# An antibody Fv against a bacterial biotin attachment protein

The target was a bacterial biotin attachment protein. The site covered strands and adjoining loops, mixing arginines and acidic residues with small hydrophobic patches.

Target sequence: MAVIEVRLPQLGMGMVDGQVTQWLKSPGESVAAGEPLVAVDNGKATVEVESPATGRLRRIVVPTGATAPVGDVLAEIESA

Starting Fv: VH: QVQLQESGAEVMKPGASVKISCKATGYNFTEYWMEWVKQRPGHGLEWIGEILALAGIIYYNEKFKGKATFTADTSSNTAYMQLSSLTSEDSAVYYCARLAPRDDYWGQGTTLTVSS VL: DIELTQSPATLSVTPGDSVSLSCRASQSVGSLLHWYQQKSHESPRLLIKYASRSMSGIPSRFSGSGSGTDFTLSINSVETEDFGMYFCQQTGEIPHTFGGGTKLEIK

Predicted starting complex, target first:
């Protein structure tokens, strides 16, 4: 069983970090590729980061309220 | 403050079973994987497996299937590992551990001695 | 199973030296590689998470780098308190696995 990283993408020009505003899934819940996982505030708007894989949300690395740089791991997905 | 407190050292005879506890304080342990790790003198660390109590999900390393059984008691915030059919190969220090988004936490270790 | 090969097995240094410890994975783990220190008679301590992210309270002389299959833990200006075992662990695949360790001894 493989574990896939969910990283914070650059969601706007000049974006260097983002603050997690809400996790839309809990650890252990199923998720489809492309399904929204987490809402992030990039300083201009709230945008949703989508799951890169179909599987299960394994672990939240950056909790609600915390800030992560672009490219940092936000969560882990265990792929089916 | 997050802490993992394991049960005390055990001296057991071959063929017996033992249950090691890991009491979590300072957080809701059901939301995080609890990992179990074996360490024998002169050997590295061996991953036994893990439990996510929130979802009732358990993974065992194939090497430890049938040897180790994980359970959790959410009312006491405590995880358990039972080791069955003990042999001298089971003599080791056993750790519980939690990977956290910010910090990693380990129990103090439980020394198990299996002697005839 | 993903095998982790750590080298060297033993590293003898004088305090003040800078050193690098290697961990090589048998297949890619992305950045899902973590470094632990273990001193005699103590529980392991996570130093570096996700290849390069230092844990809170870890001295700045410790740093991690790498991705995929080749990973390095660097210790700048080793101190006498740094001696002990260093293990890498991969979490990119279940079962998780540890490397065999590198013993850092003070010359």
């Amino acid at each position: 069983m493989a574990v896939i990283e969910v990283r914070l993408p650059q969601l706007g020009m000049g974006m260097v970090d983002g603050q997690v505003t809400q996790w839309l899934k809990s650890p252990g819940e199923s998720v489809a590729a492309g399904e929204p996982l987490v809402a992030v505030d990039n300083g201009k708007a709230t945008v949703e980061v989508e799951s890169p894989a179909t599987g299960r949300l394994r672990r939240i690395v950056v909790p609600t309220g915390a800030t992560a740089p672009v490219g940092d791991v936000l969560a882990e997905i265990e792929s089916a | 403050q997050v802490q993992l407190q394991e049960s005390g050292a055990e001296v057991m005879k071959p063929g017996a079973s033992v249950k090691i506890s890991c009491k979590a304080t300072g957080y809701n342990f059901t939301e995080y994987w609890m990992e179990w790790v074996k360490q024998r003198p002169g050997h590295g660390l061996e991953w036994i497996g893990e439990i996510l109590a929130l979802a009732g999900i358990i993974y065992y390393n194939e090497k430890f299937k049938g040897k180790a059984t994980f359970t959790a008691d959410t009312s006491s915030n405590t995880a358990y590992m039972q080791l069955s059919s003990l042999t001298s190969e089971d003599s080791a220090v056993y750790y519980c551990a939690r990977l956290a988004p910010r910090d990693d936490y380990w129990g103090q270790g439980t020394t198990l001695t299996v002697s005839s | 199973d993903i095998e982790l090969t750590q080298s060297p097995a033993t590293l003898s240094v004088t305090p003040g030296d800078s050193v690098s410890l290697s961990c090589r994975a048998s297949q890619s783990v992305g950045s899902l590689l973590h470094w632990y220190q273990q001193k005699s008679h103590e529980s392991p301590r996570l130093l570096i998470k996700y290849a390069s992210r230092s844990m809170s309270g870890i001295p700045s002389r410790f740093s991690g780098s790498g991705s995929g299959t080749d990973f390095t833990l660097s210790i700048n200006s080793v101190e006498t308190e740094d001696f002990g075992m260093y293990f890498c662990q991969q979490t990119g695949e279940i079962p998780h696995t540890f490397g065999g360790g590198t013993k850092l001894e003070i010359k």

H: and L: mark the binder's heavy and light chains, unprefixed residues are the target's, and numbering is sequential along each chain. All structures and binding effects here were computed and would need confirming at the bench.

## The CDR3 loops

The first mutant combined H:R102->M and L:E93->N, after which the Fv was predicted to bind more strongly. Neither residue at H:102 made a steady contact, while L:93 went from grazing M1 and V3 to grazing M1 and A2. These contacts did not explain the gain. Both mutations entered the working design.

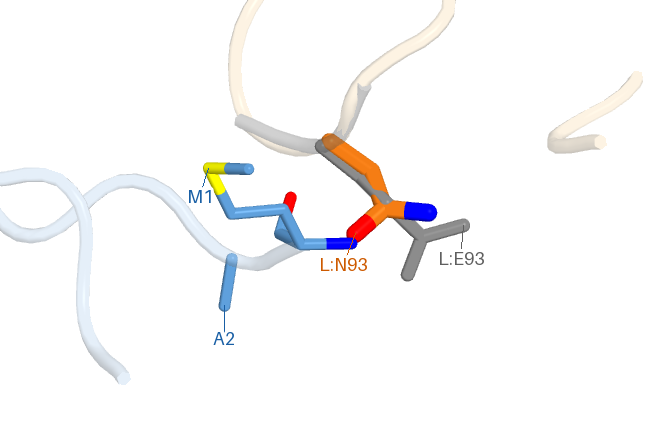
L:E93->N near M1 and A2, with the old side chain gray, the new one orange and target residues blue. Dashes in these pictures mark polar contacts in a single prediction; some don't hold up in repeat predictions, and the text doesn't count them.

The H:L99->G, L:T91->S mutant, set against the working design, was modelled as a roughly equivalent binder and was not kept. H:99 still brushed R59 and L:91 still brushed V3 and E76, although L:L32 lost its packing against E5. Bulk at these two positions seemed to matter little.

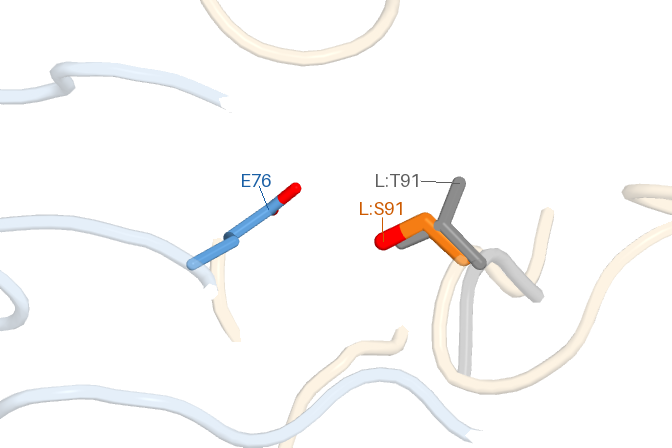
L:T91->S beside E76.

## Around E78, E76 and E5

Taken as a pair, H:Y59->P and H:L99->I gave far weaker predicted binding. The tyrosine had lain against M1 and E78 and hydrogen-bonded to E78, whereas proline held no steady contact. H:99 stayed marginal to R59, making the lost tyrosine the likelier cause.

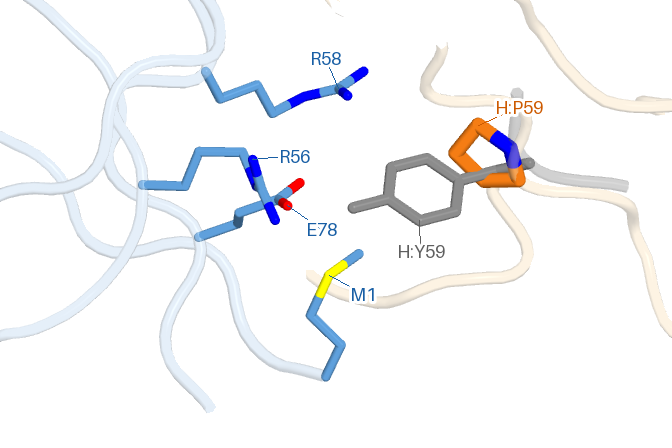
H:Y59->P with M1, R56, R58 and E78.

L:Y50->W with L:H96->W appeared to impair modelled binding severely. L:Y50 had rested against V61, V73 and E76 with a hydrogen bond to E76, and L:H96 had hydrogen-bonded to R58. The mutant could not be placed reliably on the target, so crowding by either indole was only a guess.

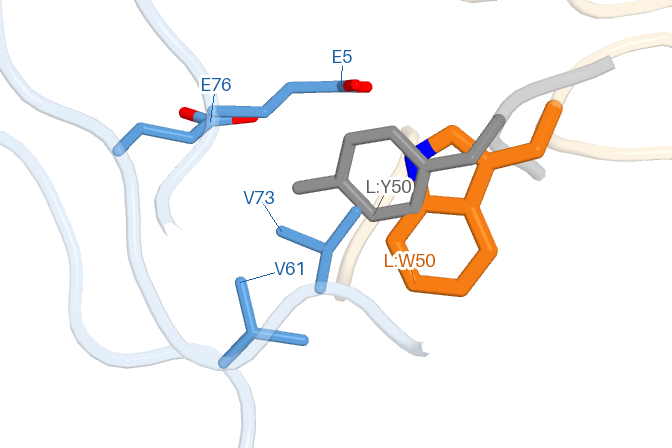
L:Y50->W with E5, V61, V73 and E76.

For L:S31->F, the computed consequence was a loss of binding. Serine had hydrogen-bonded to E5 and R7, which phenylalanine merely skimmed. A small hydroxyl probably suited this charged pair better than a nonpolar ring.

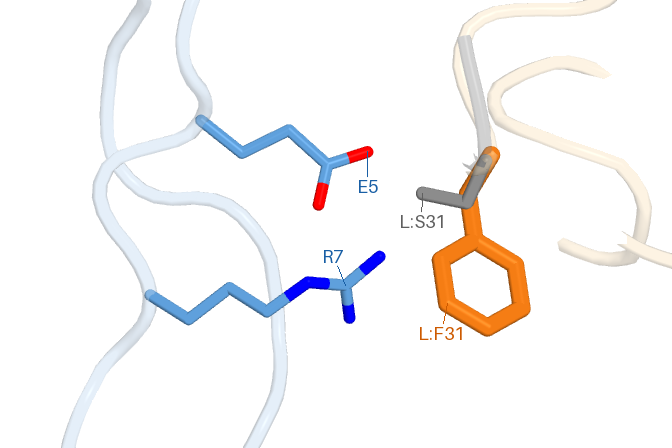
L:S31->F beside E5 and R7.

## Around R58 and the N-terminal strand

Following L:H96->L, the Fv was predicted to bind more strongly. Leucine gave up the hydrogen bond to R58 and hardly reached it, but H:M102 now settled against P63 and L:I94 against V3. Better packing elsewhere may have outweighed the lost polar contact. This mutation joined the working design.

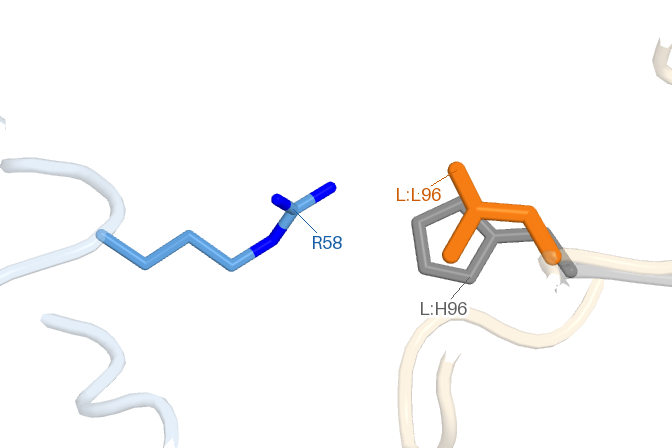
L:H96->L beside R58.

Against the updated working design, the H:Y59->V mutant was a far weaker predicted binder. The packing with M1 and E78 and the hydrogen bond to E78 all disappeared. Valine was presumably too short to reach them, and this time no second mutation could share the blame.

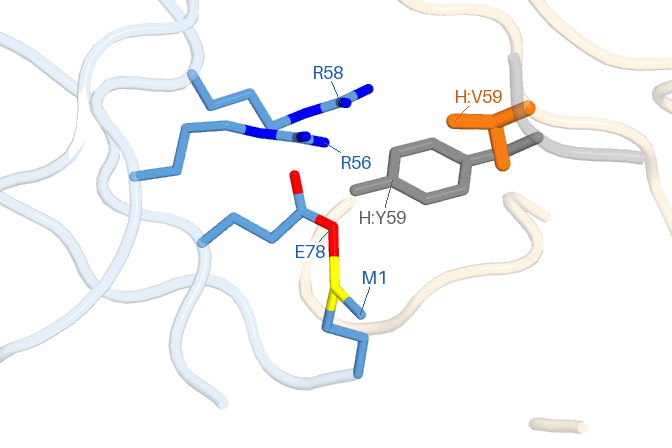
H:Y59->V with M1, R56, R58 and E78.

Taken alone, L:G92->N was expected to make binding much less tight. The backbone-to-backbone hydrogen bond with V3 survived, but H:M102 lost its packing against P63, as did L:I94 against V3. Glycine takes little room and allows unusual backbone angles, so replacing it may have shifted how the Fv sat.

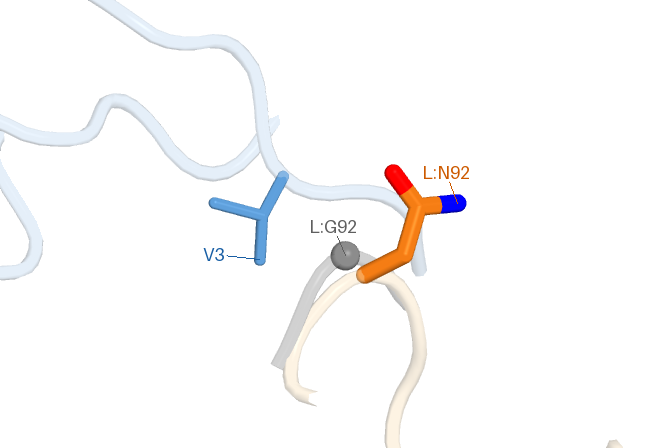
L:G92->N beside V3.

## The CDR2 loops

L:Y50->H appeared to impair computed binding greatly. Histidine kept the contact with V73 but lost both V61 and the hydrogen bond to E76. The smaller ring probably could not span the valines and reach the carboxylate as tyrosine had.

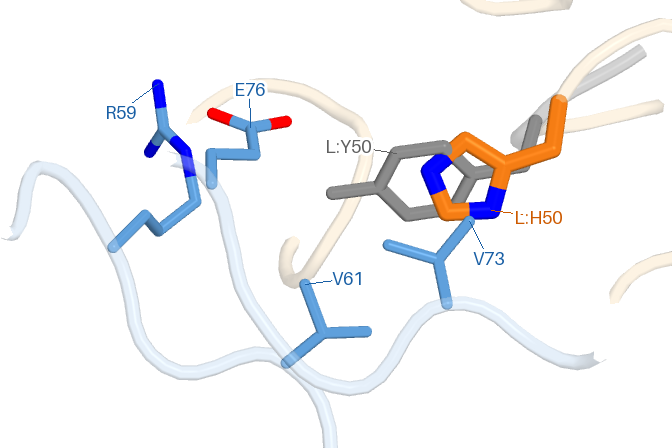
L:Y50->H with R59, V61, V73 and E76.

For H:Y59->W with H:L99->Y, the predicted result was weaker binding. Tryptophan retained the M1 contact and the hydrogen bond to E78 but no longer packed against E78, while H:99 went from skimming R59 to lying against it. Either ring could have fitted poorly, and the added contact brought no net benefit.

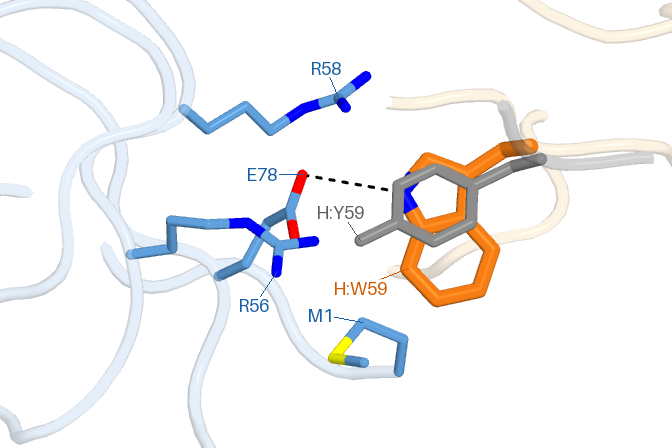
H:Y59->W with M1, R56, R58 and E78.

After H:E50->Q and H:L52->F, the Fv was modelled to bind far more weakly. H:E50 had formed a salt bridge with R58, and H:L52 had sat against P27. No dependable binding arrangement emerged for the mutant, leaving lost charge and added bulk as suspects that could not be separated.

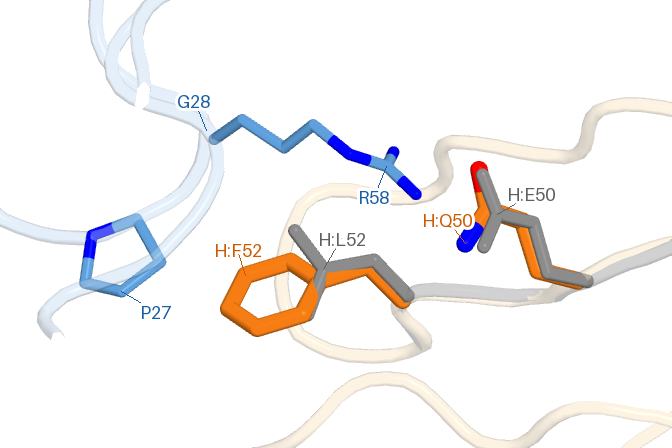
H:E50->Q and H:L52->F, laid onto the earlier design's pose, near P27, G28 and R58.

Compared with the working design, the H:L52->T mutant was a much weaker binder in the prediction. Threonine only grazed P27, and L:I94 lost its packing against V3, though H:I57 gained contact with G28. The proline ring seemed to need leucine's longer, nonpolar side chain.

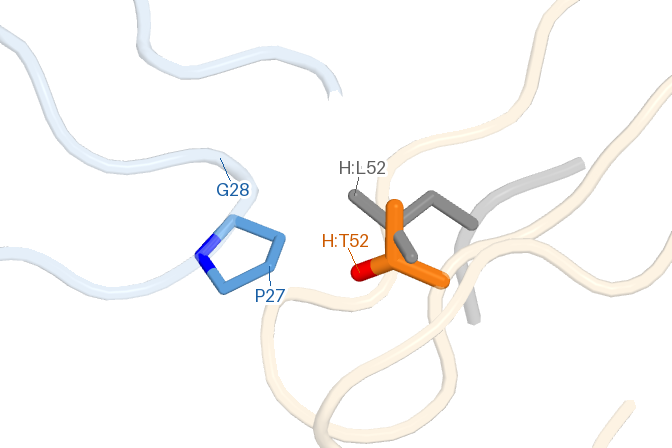
H:L52->T beside P27 and G28.

## Near E5 and D72

Together, H:D103->F and L:G30->S were expected to loosen binding. H:103 had no steady contact before or after. L:S30 hydrogen-bonded to E5, which glycine had only brushed, but the L:S31 backbone lost its own bond to E5 and H:M102 came off P63. The new hydrogen bond thus looked more like a trade than an addition.

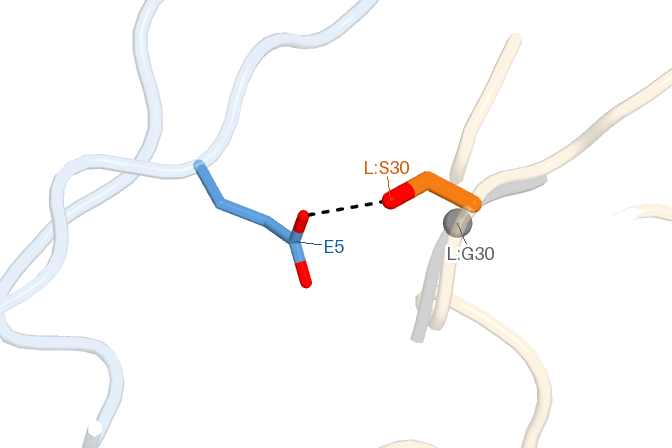
L:G30->S beside E5.

L:R53->N appeared to leave predicted binding about the same and was not carried forward. The salt bridge with D72 vanished with no steady contact replacing it. That bridge may have contributed little, as often happens when pairing two charges barely repays the cost of shedding their water.

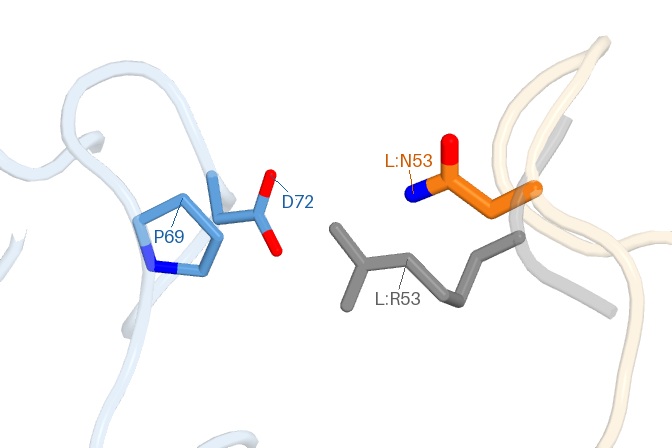
L:R53->N near P69 and D72.

## Across V3, R59 and the C-terminal strand

The computed effect of H:Y59->M with L:L32->V was a large loss of binding. Methionine kept M1 but neither packed against nor bonded to E78, and the shorter L:V32 kept E5 but lost V3 and E76. H:M102 moved from P63 to R59, H:P101 left V61, and the L:S31 backbone bond to E5 broke. Either mutation, or both, could have been responsible.

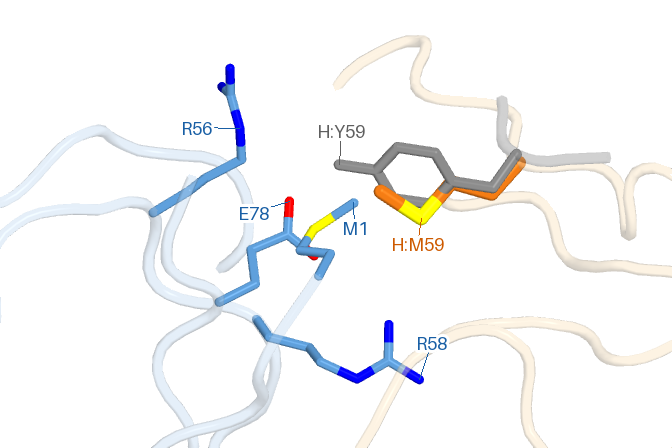
H:Y59->M with M1, R56, R58 and E78.

Following H:T30->P, H:A100->N and L:T91->S, the Fv was predicted to bind more strongly. H:30 still had no steady contact, H:N100 lightly met R59 and V61 where alanine had held nothing, and L:91 still brushed V3 and E76. L:I94 gained packing against E78, while H:P101 lost V61, and E5 lost both the L:L32 packing and the L:S31 backbone bond. These exchanges did not clearly explain the gain or single out a mutation. All three were kept.

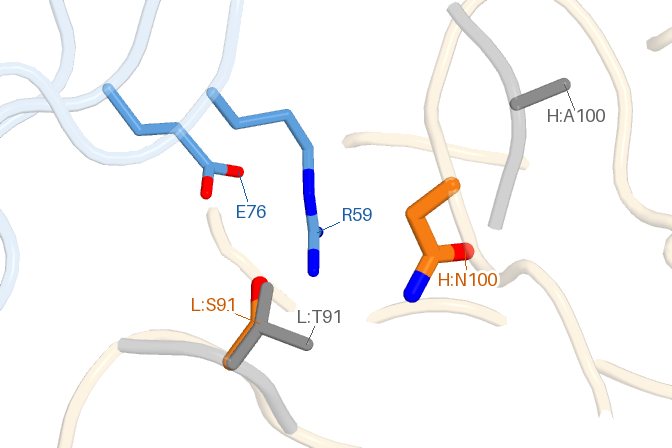
L:T91->S and H:A100->N with R59 and E76.

## The whole interface

The best design carried H:T30->P, H:A100->N, H:R102->M, L:T91->S, L:E93->N and L:H96->L. It was predicted to bind far better than the starting Fv, with a confidently modelled interface.

Final Fv: VH: QVQLQESGAEVMKPGASVKISCKATGYNFPEYWMEWVKQRPGHGLEWIGEILALAGIIYYNEKFKGKATFTADTSSNTAYMQLSSLTSEDSAVYYCARLNPMDDYWGQGTTLTVSS VL: DIELTQSPATLSVTPGDSVSLSCRASQSVGSLLHWYQQKSHESPRLLIKYASRSMSGIPSRFSGSGSGTDFTLSINSVETEDFGMYFCQQSGNIPLTFGGGTKLEIK

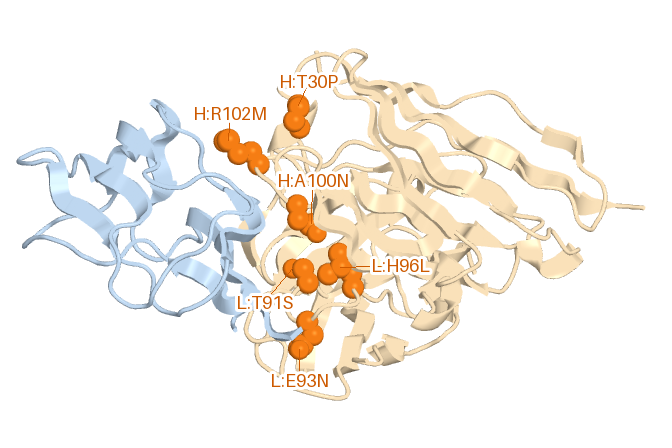
The final complex, with the target pale blue, the binder pale orange and side chains that differ from the start as orange spheres.

The predictions favored tyrosines that both packed and hydrogen-bonded, with H:Y59 at M1 and E78 and L:Y50 at V61, V73 and E76. They also preferred leucine at H:52 against P27, a small hydroxyl at L:31 for E5 and R7, glycine at L:92 beside V3, and leucine over histidine at L:96. Support for an acid at H:50 and leucine at L:32 came only from paired mutations. H:W33 at R58, H:E35 at R59 and L:I94 at M1 were in contact in both the starting and final designs, but were never varied.

The changes to avoid, on these predictions, were replacing either tyrosine, shortening H:L52 or enlarging L:S31 or L:G92. Individual polar contacts were a poor guide: the D72 salt bridge seemed dispensable, and the L:96 hydrogen bond was worth giving up when packing improved elsewhere.